Q: The target is a group I truncated hemoglobin from an uncultured Roseobacter species: MSSTFQKYGGFGAVSRVVLSFYEKVLDSDIVGHHFDGVDMPPLMDHQTKFVSALMGGPHAMTDDRLAHVHHALEITVAEFEEIVGLLSEAMREHGMAEADIRQVARDFEARRGFILRPGVQ

The starting binder is this nanobody, numbered sequentially: QVQLVETGGGLVQPGGSLRLSCAASGFSFGFRAMGWARQVPGKGLEWVSYIDVFGDAQYQDSVKGRFTISRDNAKSTVYLQMNSLKPEDTAVYYCATGGARRFRNLSGLSWGQGTQVTVSS

The two are predicted to dock like this:
């Protein structure tokens, strides 16, 4: 059984989804302000690898590296839900099937503890 | 601080051509859609054209086939080539940036100061 990563075209396809995702994130009234002044190209490289791993691609980033990439994001639960929704929308726009989108979204949710800083409500 | 500066407006006879330019700064240009709207005398603001982060262009029906939008990410500039101009194209043309989905309803965009286009005999 091929991974979702291979099914949809590997890193090239994932990078297109991630670009679409970040266009939506920067446009969001709910979460966009968290990215003011952020250097986007390095962030996109890291997120392409992260999403690839969620889709069953090459090995996931280590916990330390994941925490480093997402450090200082003081986001609420509602903001996190917005981010998950925007990623799902980007995947849908790029032709991913709903079952595959839900699987990626669940895996993203499972890593929520590396994204939310301790003590943020 | 998003800054959008339009140039290239002016007076032209019916059937003529103009090319508008919009120089952008203060944001990650390659991660936002770019576009144009116009304020026609006696009417509200209406969208004209937009180009997404992938370079895919959309046009309102009244300008399709006559206008061409393009972007140069290296120069952080978006262009609108306007051919076969008609008196009803007379308007103040505004450059805008934001999420691609914002361009059809013109809500939540960042705007330039505008440039006058007048099509008259």
């Amino acid at each position: 059984m091929s991974s979702t990563f291979q099914k949809y075209g590997g890193f090239g396809a994932v990078s297109r989804v991630v670009l679409s995702f970040y266009e939506k994130v920067l446009d969001s009234d709910i979460v966009g302000h968290h990215f003011d002044g952020v250097d986007m190209p390095p962030l996109m490289d890291h997120q392409t690898k992260f999403v690839s791993a969620l889709m069953g691609g090459p090995h996931a980033m280590t916990d330390d590296r994941l925490a480093h990439v997402h450090h200082a994001l003081e986001i609420t639960v509602a903001e996190f839900e917005e981010i998950v929704g925007l990623l799902s929308e980007a995947m849908r726009e790029h032709g991913m099937a709903e079952a595959d989108i839900r699987q990626v979204a669940r895996d993203f949710e499972a890593r929520r503890g590396f994204i939310l800083r301790p003590g943020v409500q | 601080q998003v800054q959008l500066v339009e140039t290239g407006g002016g007076l032209v006879q019916p059937g003529g051509s103009l090319r508008l330019s919009c120089a952008a700064s203060g944001f990650s240009f390659g991660f936002r859609a770019m576009g144009w709207a116009r304020q026609v005398p006696g009417k509200g603001l209406e969208w004209v054209s937009y180009i997404d982060v992938f370079g895919d262009a959309q046009y309102q029906d009244s300008v399709k086939g006559r206008f061409t939008i393009s972007r140069d990410n290296a120069k952080s500039t978006v262009y609108l080539q306007m051919n076969s101009l008609k008196p009803e194209d007379t308007a103040v043309y505004y450059c805008a940036t934001g999420g691609a989905r914002r361009f059809r309803n013109l809500s939540g965009l960042s705007w330039g100061q505008g440039t006058q286009v007048t099509v008259s005999s």

A: All structures and outcomes here are computed predictions about the interface, not measurements.

Q: Suppose the binder has Ser28 to Trp, Phe31 to Met and Phe54 to Trp. Does it bind more poorly?

A: Yes, it is predicted to be far poorer. Originally, binder Ser28 rests on target Met40, Phe31 on target Leu19, Tyr22, Leu26, Met40, Pro41 and Met44, and Phe54 on target Arg16, Leu19, Ser20 and His94. The mutant cannot be placed reliably, and no single mutation can be blamed.

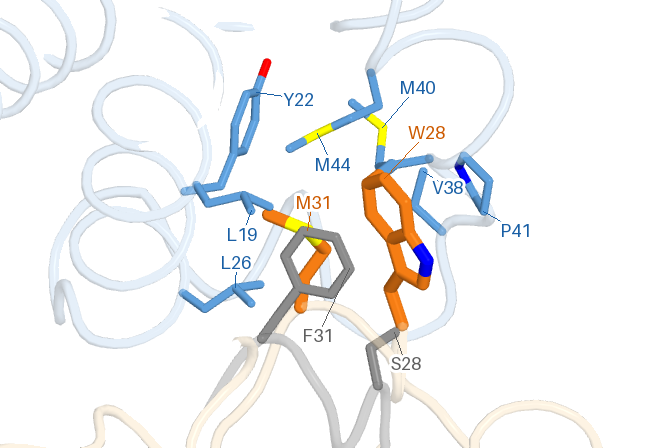
Phe31 to Met and Ser28 to Trp near target Leu19, Met40 and Met44, with old side chains gray, new ones orange and target residues blue. Each close-up shows one of several predicted models, with close polar atoms joined by dashes; some don't hold up in repeat predictions, and the text doesn't count them.

Q: Is Phe54 to Asn, in CDR2, tolerated without loss of affinity?

A: Yes, and predicted affinity even improves, making this the running best. Asn trades the ring's broader packing for hydrogen bonds to target Ser20 and the Arg16 backbone, while still lying against Arg16. Binder Asp56 also gains a salt bridge to that arginine. A smaller side chain may suit this partly polar patch.

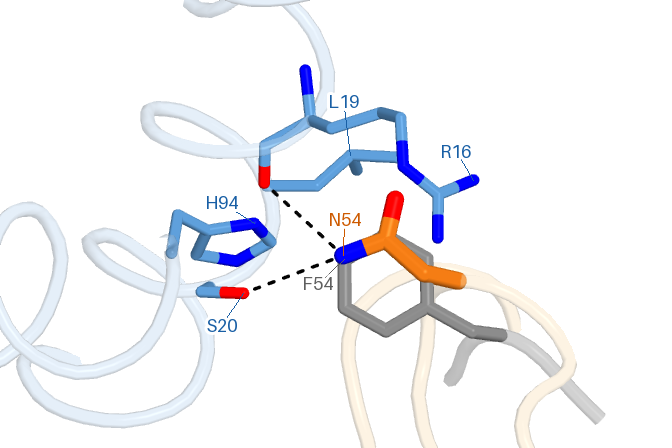
Phe54 to Asn beside target Arg16, Leu19, Ser20 and His94.

Q: Does Gly98 to Ala, in CDR3, give better affinity than the running best has?

A: No, far poorer predicted affinity. The glycine only grazes target Asp27, and the mutant has no dependable pose. Perhaps the loop needs glycine's small size or backbone freedom.

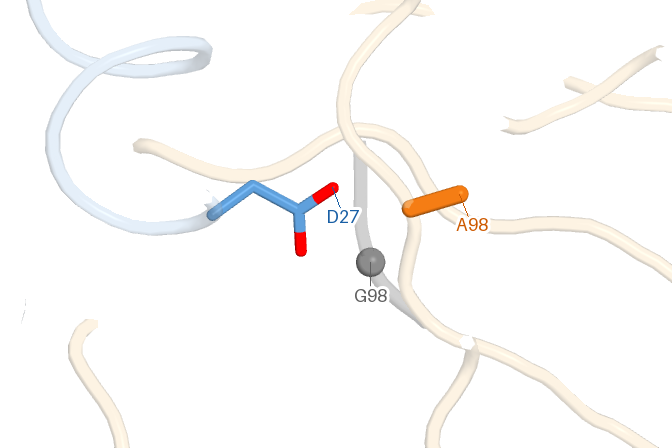
Gly98 to Ala near target Asp27.

Q: Is Arg32 to Leu, in CDR1, affinity-enhancing, affinity-reducing or neutral?

A: Affinity-reducing, by prediction. Arg brushes target Glu23, whereas Leu settles against target Leu26. The new hydrophobic contact may not repay losing a positive charge near an acidic surface.

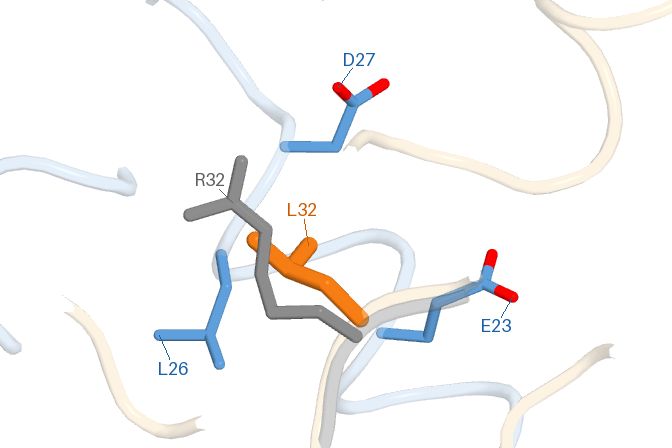
Arg32 to Leu with target Glu23, Leu26 and Asp27.

Q: Do Gly30 to Ser, Asn54 to Leu and Phe103 to Ile together reduce affinity?

A: Yes, predicted affinity falls sharply, with no trustworthy pose. Beforehand, binder Gly30 skims target Leu19, Asn54 makes its hydrogen bonds, and Phe103 has no lasting contact. This mutant alone cannot separate their effects.

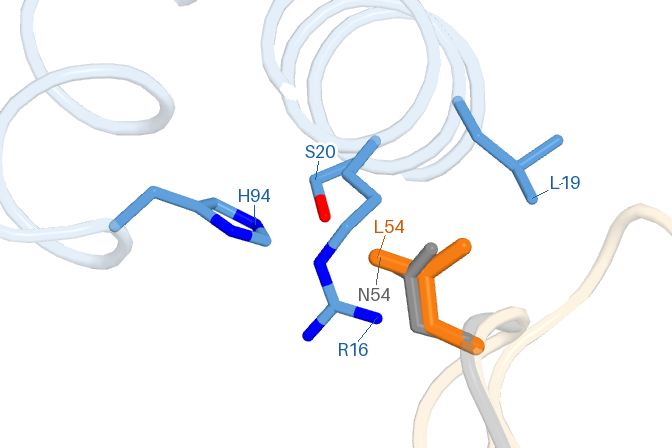
Asn54 to Leu near target Arg16, Leu19, Ser20 and His94.

Q: Suppose Arg32 to Trp is present. Is the binder poorer?

A: Yes, far poorer in the prediction. Arg's light contact with target Glu23 gives way to an uncertain placement. As with Leu, the charge is gone, and the bulky ring may add crowding.

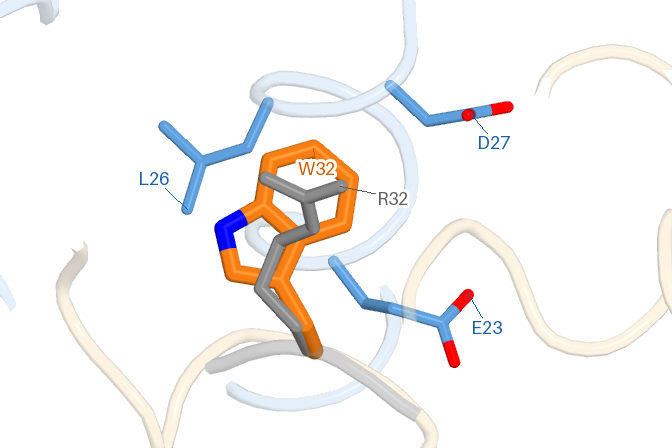
Arg32 to Trp, laid onto the earlier design's pose, near target Glu23, Leu26 and Asp27.

Q: Are Gly30 to Ser, Phe31 to Trp and Arg102 to Asn tolerated together?

A: No, much predicted affinity is lost, and no clear pose emerges. Besides altering the peripheral Gly30, this enlarges binder Phe31 on the target's hydrophobic patch and removes the charge that pairs binder Arg102 with target Asp27. Any of these could matter.

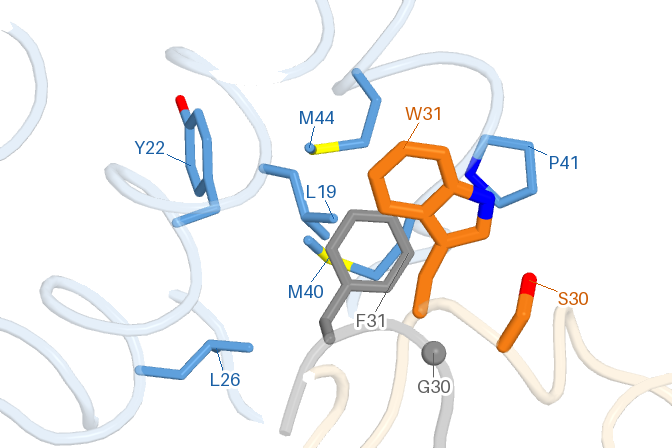
Phe31 to Trp and Gly30 to Ser near target Leu19, Met40, Pro41 and Met44.

Q: Does Asn54 to Leu alone beat the running best?

A: No, predicted affinity is about equal, so Asn stays. The hydrogen bonds and binder Asp56's salt bridge disappear, but Leu lies against target Arg16 and Leu19, which apparently compensates. The earlier triple mutant with Leu54 therefore probably suffers from its other mutations or their combination.

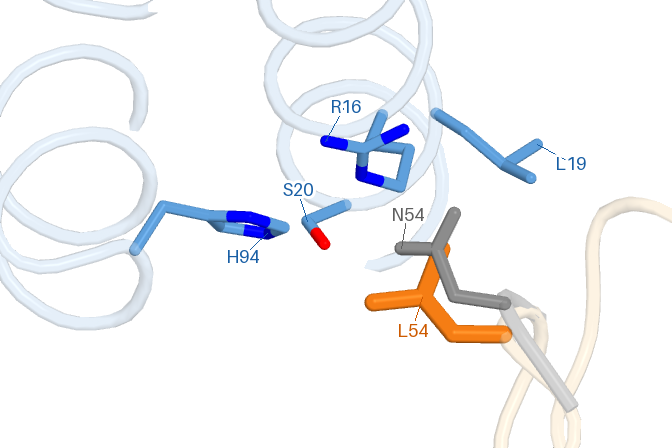
Asn54 to Leu beside target Arg16, Leu19, Ser20 and His94.

Q: How would you classify Phe31 to Arg, in CDR1?

A: Strongly affinity-reducing, as modelled. Phe nestles among target Leu19, Met40, Pro41 and Met44, while the mutant finds no convincing position. A charge probably fits badly on so hydrophobic a patch.

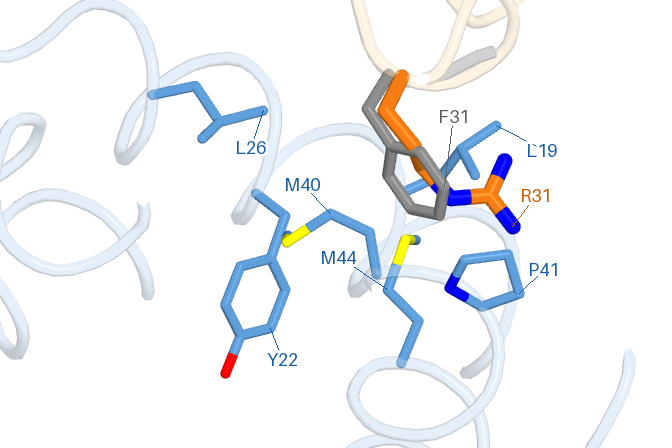
Phe31 to Arg among target Leu19, Tyr22, Leu26, Met40, Pro41 and Met44.

Q: Does Val53 to Thr, in CDR2, reduce affinity?

A: Yes, computed affinity drops steeply. Val sits against target Leu19 and Glu23, and with Thr the pose becomes uncertain. Their shapes are similar, so the cost may come from burying a hydroxyl in place of a methyl.

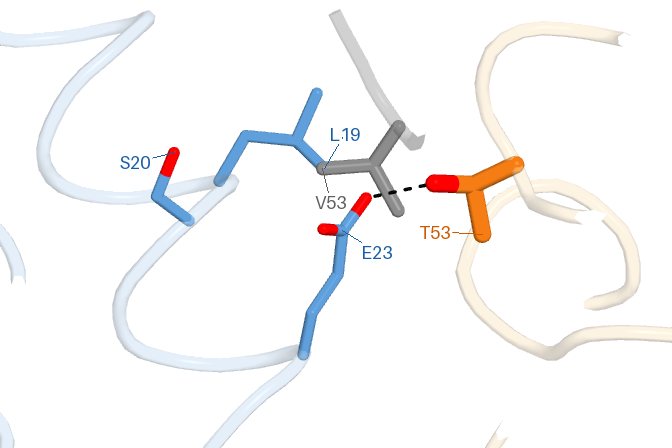
Val53 to Thr near target Leu19, Ser20 and Glu23.

Q: Suppose CDR2 carries Asp52 to Asn, Asn54 to Ser and Asp56 to Ser. Is binding poorer?

A: Yes, it is predicted to be much poorer. In the running best, binder Asp52 hardly reaches target Glu23, Asn54 hydrogen-bonds to target Arg16 and Ser20, and Asp56 pairs with that same arginine. The mutant has no reliable pose to show which change matters.

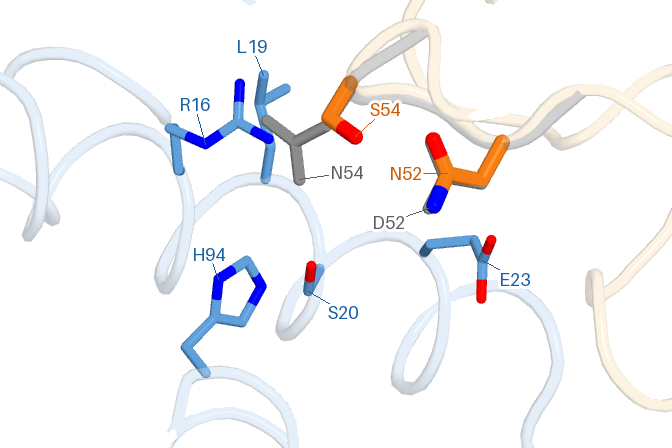
Asn54 to Ser and Asp52 to Asn, laid onto the earlier design's pose, near target Arg16, Ser20 and Glu23.

Q: Is Ala100 to Ser, in CDR3, tolerated?

A: Yes, and predicted affinity improves, so Ser100 joins Asn54 in the running best. It keeps the backbone hydrogen bond to target Glu23 and adds another through its hydroxyl, a natural partner for a carboxylate. Binder Val53 also gains a backbone hydrogen bond to that glutamate.

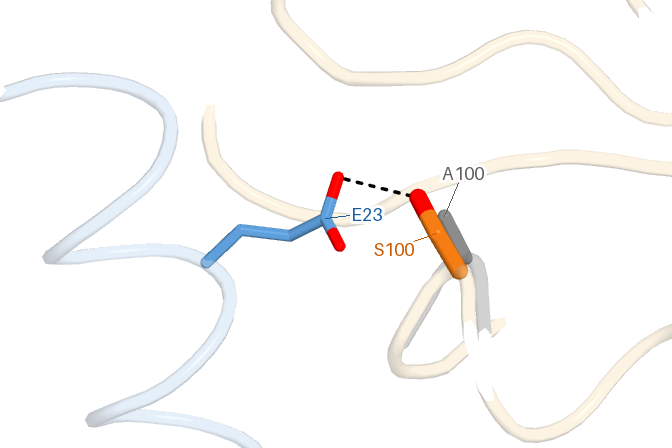
Ala100 to Ser beside target Glu23.

Q: Does Asp56 to Asn give better affinity than the running best has?

A: No, about equal in the prediction, so it is not kept. Binder Asp56 no longer has a stable target contact, and Asn makes none. Elsewhere, binder Ser28 meets target Met40 and binder Arg102 pairs with target Asp29, without evident benefit.

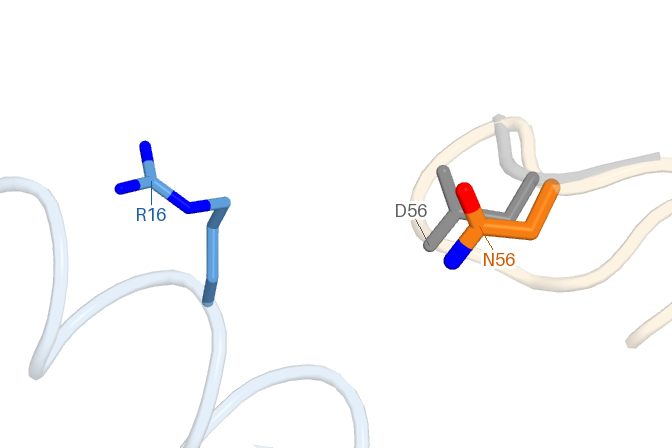
Asp56 to Asn with target Arg16.

Q: How would you classify Ser107 to Gly, in CDR3?

A: Neutral for predicted affinity, and Ser stays. Neither residue engages the target consistently, which likely explains the indifference.

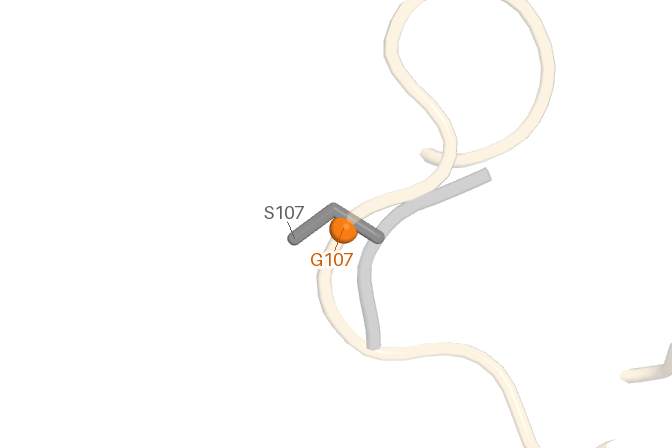
Ser107 to Gly, with no target residue near enough to draw.

Q: Does Gly30 to Pro, in CDR1, reduce affinity?

A: No, predicted affinity seems steady, and Gly stays. Both residues only skim target Leu19. The salt bridge from binder Arg102 to target Asp29 appears here too, again without a clear gain.

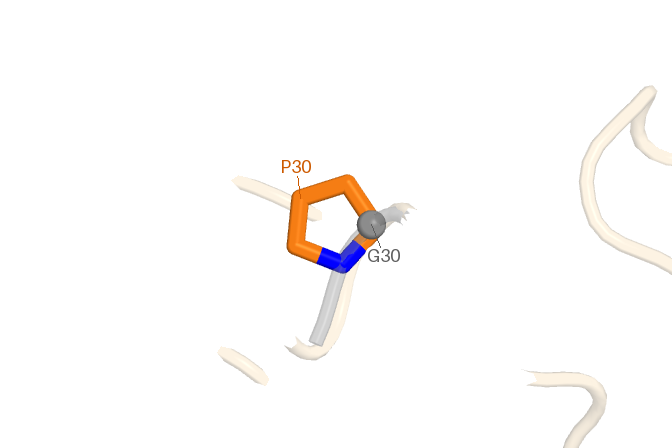
Gly30 to Pro, with no target residue near enough to draw.

Q: Suppose Gly30 to Asp, Asp52 to Asn and Arg101 to Val are present. Is the binder poorer?

A: Yes, far poorer, as computed. Binder position 30 still grazes target Leu19, and Asn52 removes a like charge near target Glu23, but Val101 loses the salt bridge to target Asp27. That loss is a plausible cause, though no mutant isolates it.

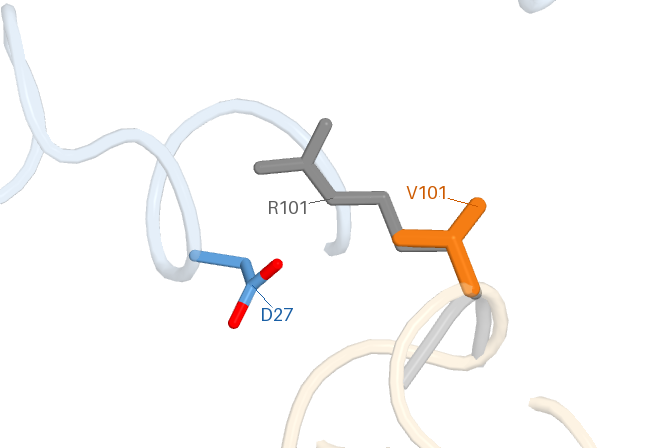
Arg101 to Val beside target Asp27.

Q: Are Ser28 to Trp, Asp56 to Asn and Gln58 to Glu tolerated together?

A: Yes, predicted affinity improves, and all three are kept. Where Ser scarcely reaches target Met40, Trp spreads over target Asp39, Met40 and Pro41 and hydrogen-bonds to the Val38 backbone. Binder Arg102 gains the salt bridge to target Asp29. Binder positions 56 and 58 have no stable contact before or after, so Trp28 is a likely contributor, though untested alone.

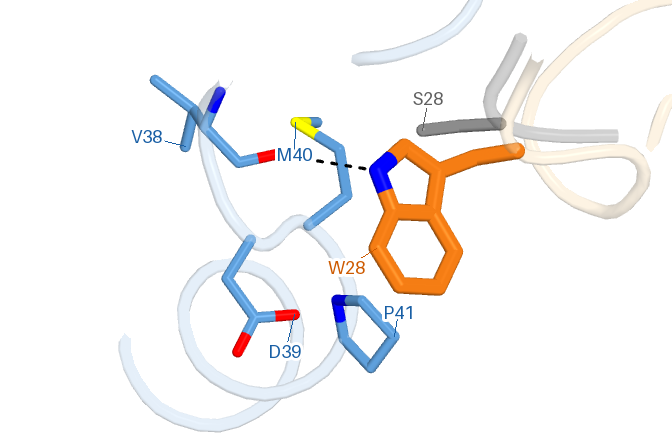
Ser28 to Trp with target Val38, Asp39, Met40 and Pro41.

Q: Which design is best overall?

A: The one carrying Trp28, Asn54, Asn56, Glu58 and Ser100, which has a confidently modelled interface and is predicted to bind far better than the start: QVQLVETGGGLVQPGGSLRLSCAASGFWFGFRAMGWARQVPGKGLEWVSYIDVNGNAEYQDSVKGRFTISRDNAKSTVYLQMNSLKPEDTAVYYCATGGSRRFRNLSGLSWGQGTQVTVSS

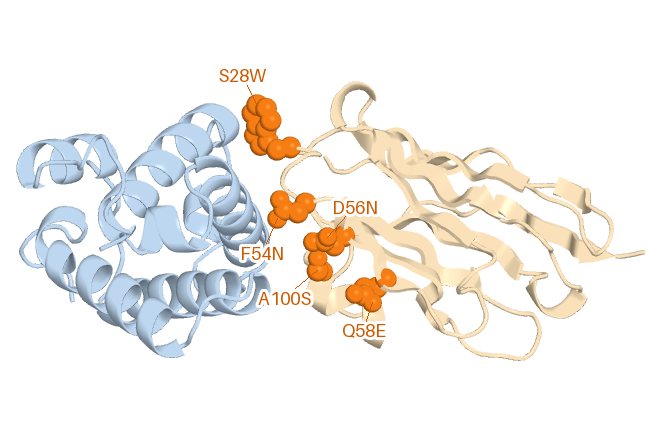
The final complex, with the target pale blue, the binder pale orange and side chains that differ from the start as orange spheres.

Q: What does this target want from a binder?

A: The predictions favor aromatic CDR1 residues: Phe31 on target Leu19, Met40, Pro41 and Met44, probably with Trp28 alongside. In CDR2 they favor nonpolar Val53 against target Leu19, and a medium-sized Asn or Leu at 54 by target Arg16. In CDR3 they favor partners for acids: Ser100 for target Glu23, and the Gly99 backbone, Arg101 and Arg102 for target Asp27, with Arg102 also reaching target Asp29.

Within the binder, they disfavor a positive charge at 31, a hydroxyl at 53, enlarging Gly98 and making Arg32 hydrophobic. Removing Arg101 or Arg102 also looks risky, although that evidence comes only from combined mutations.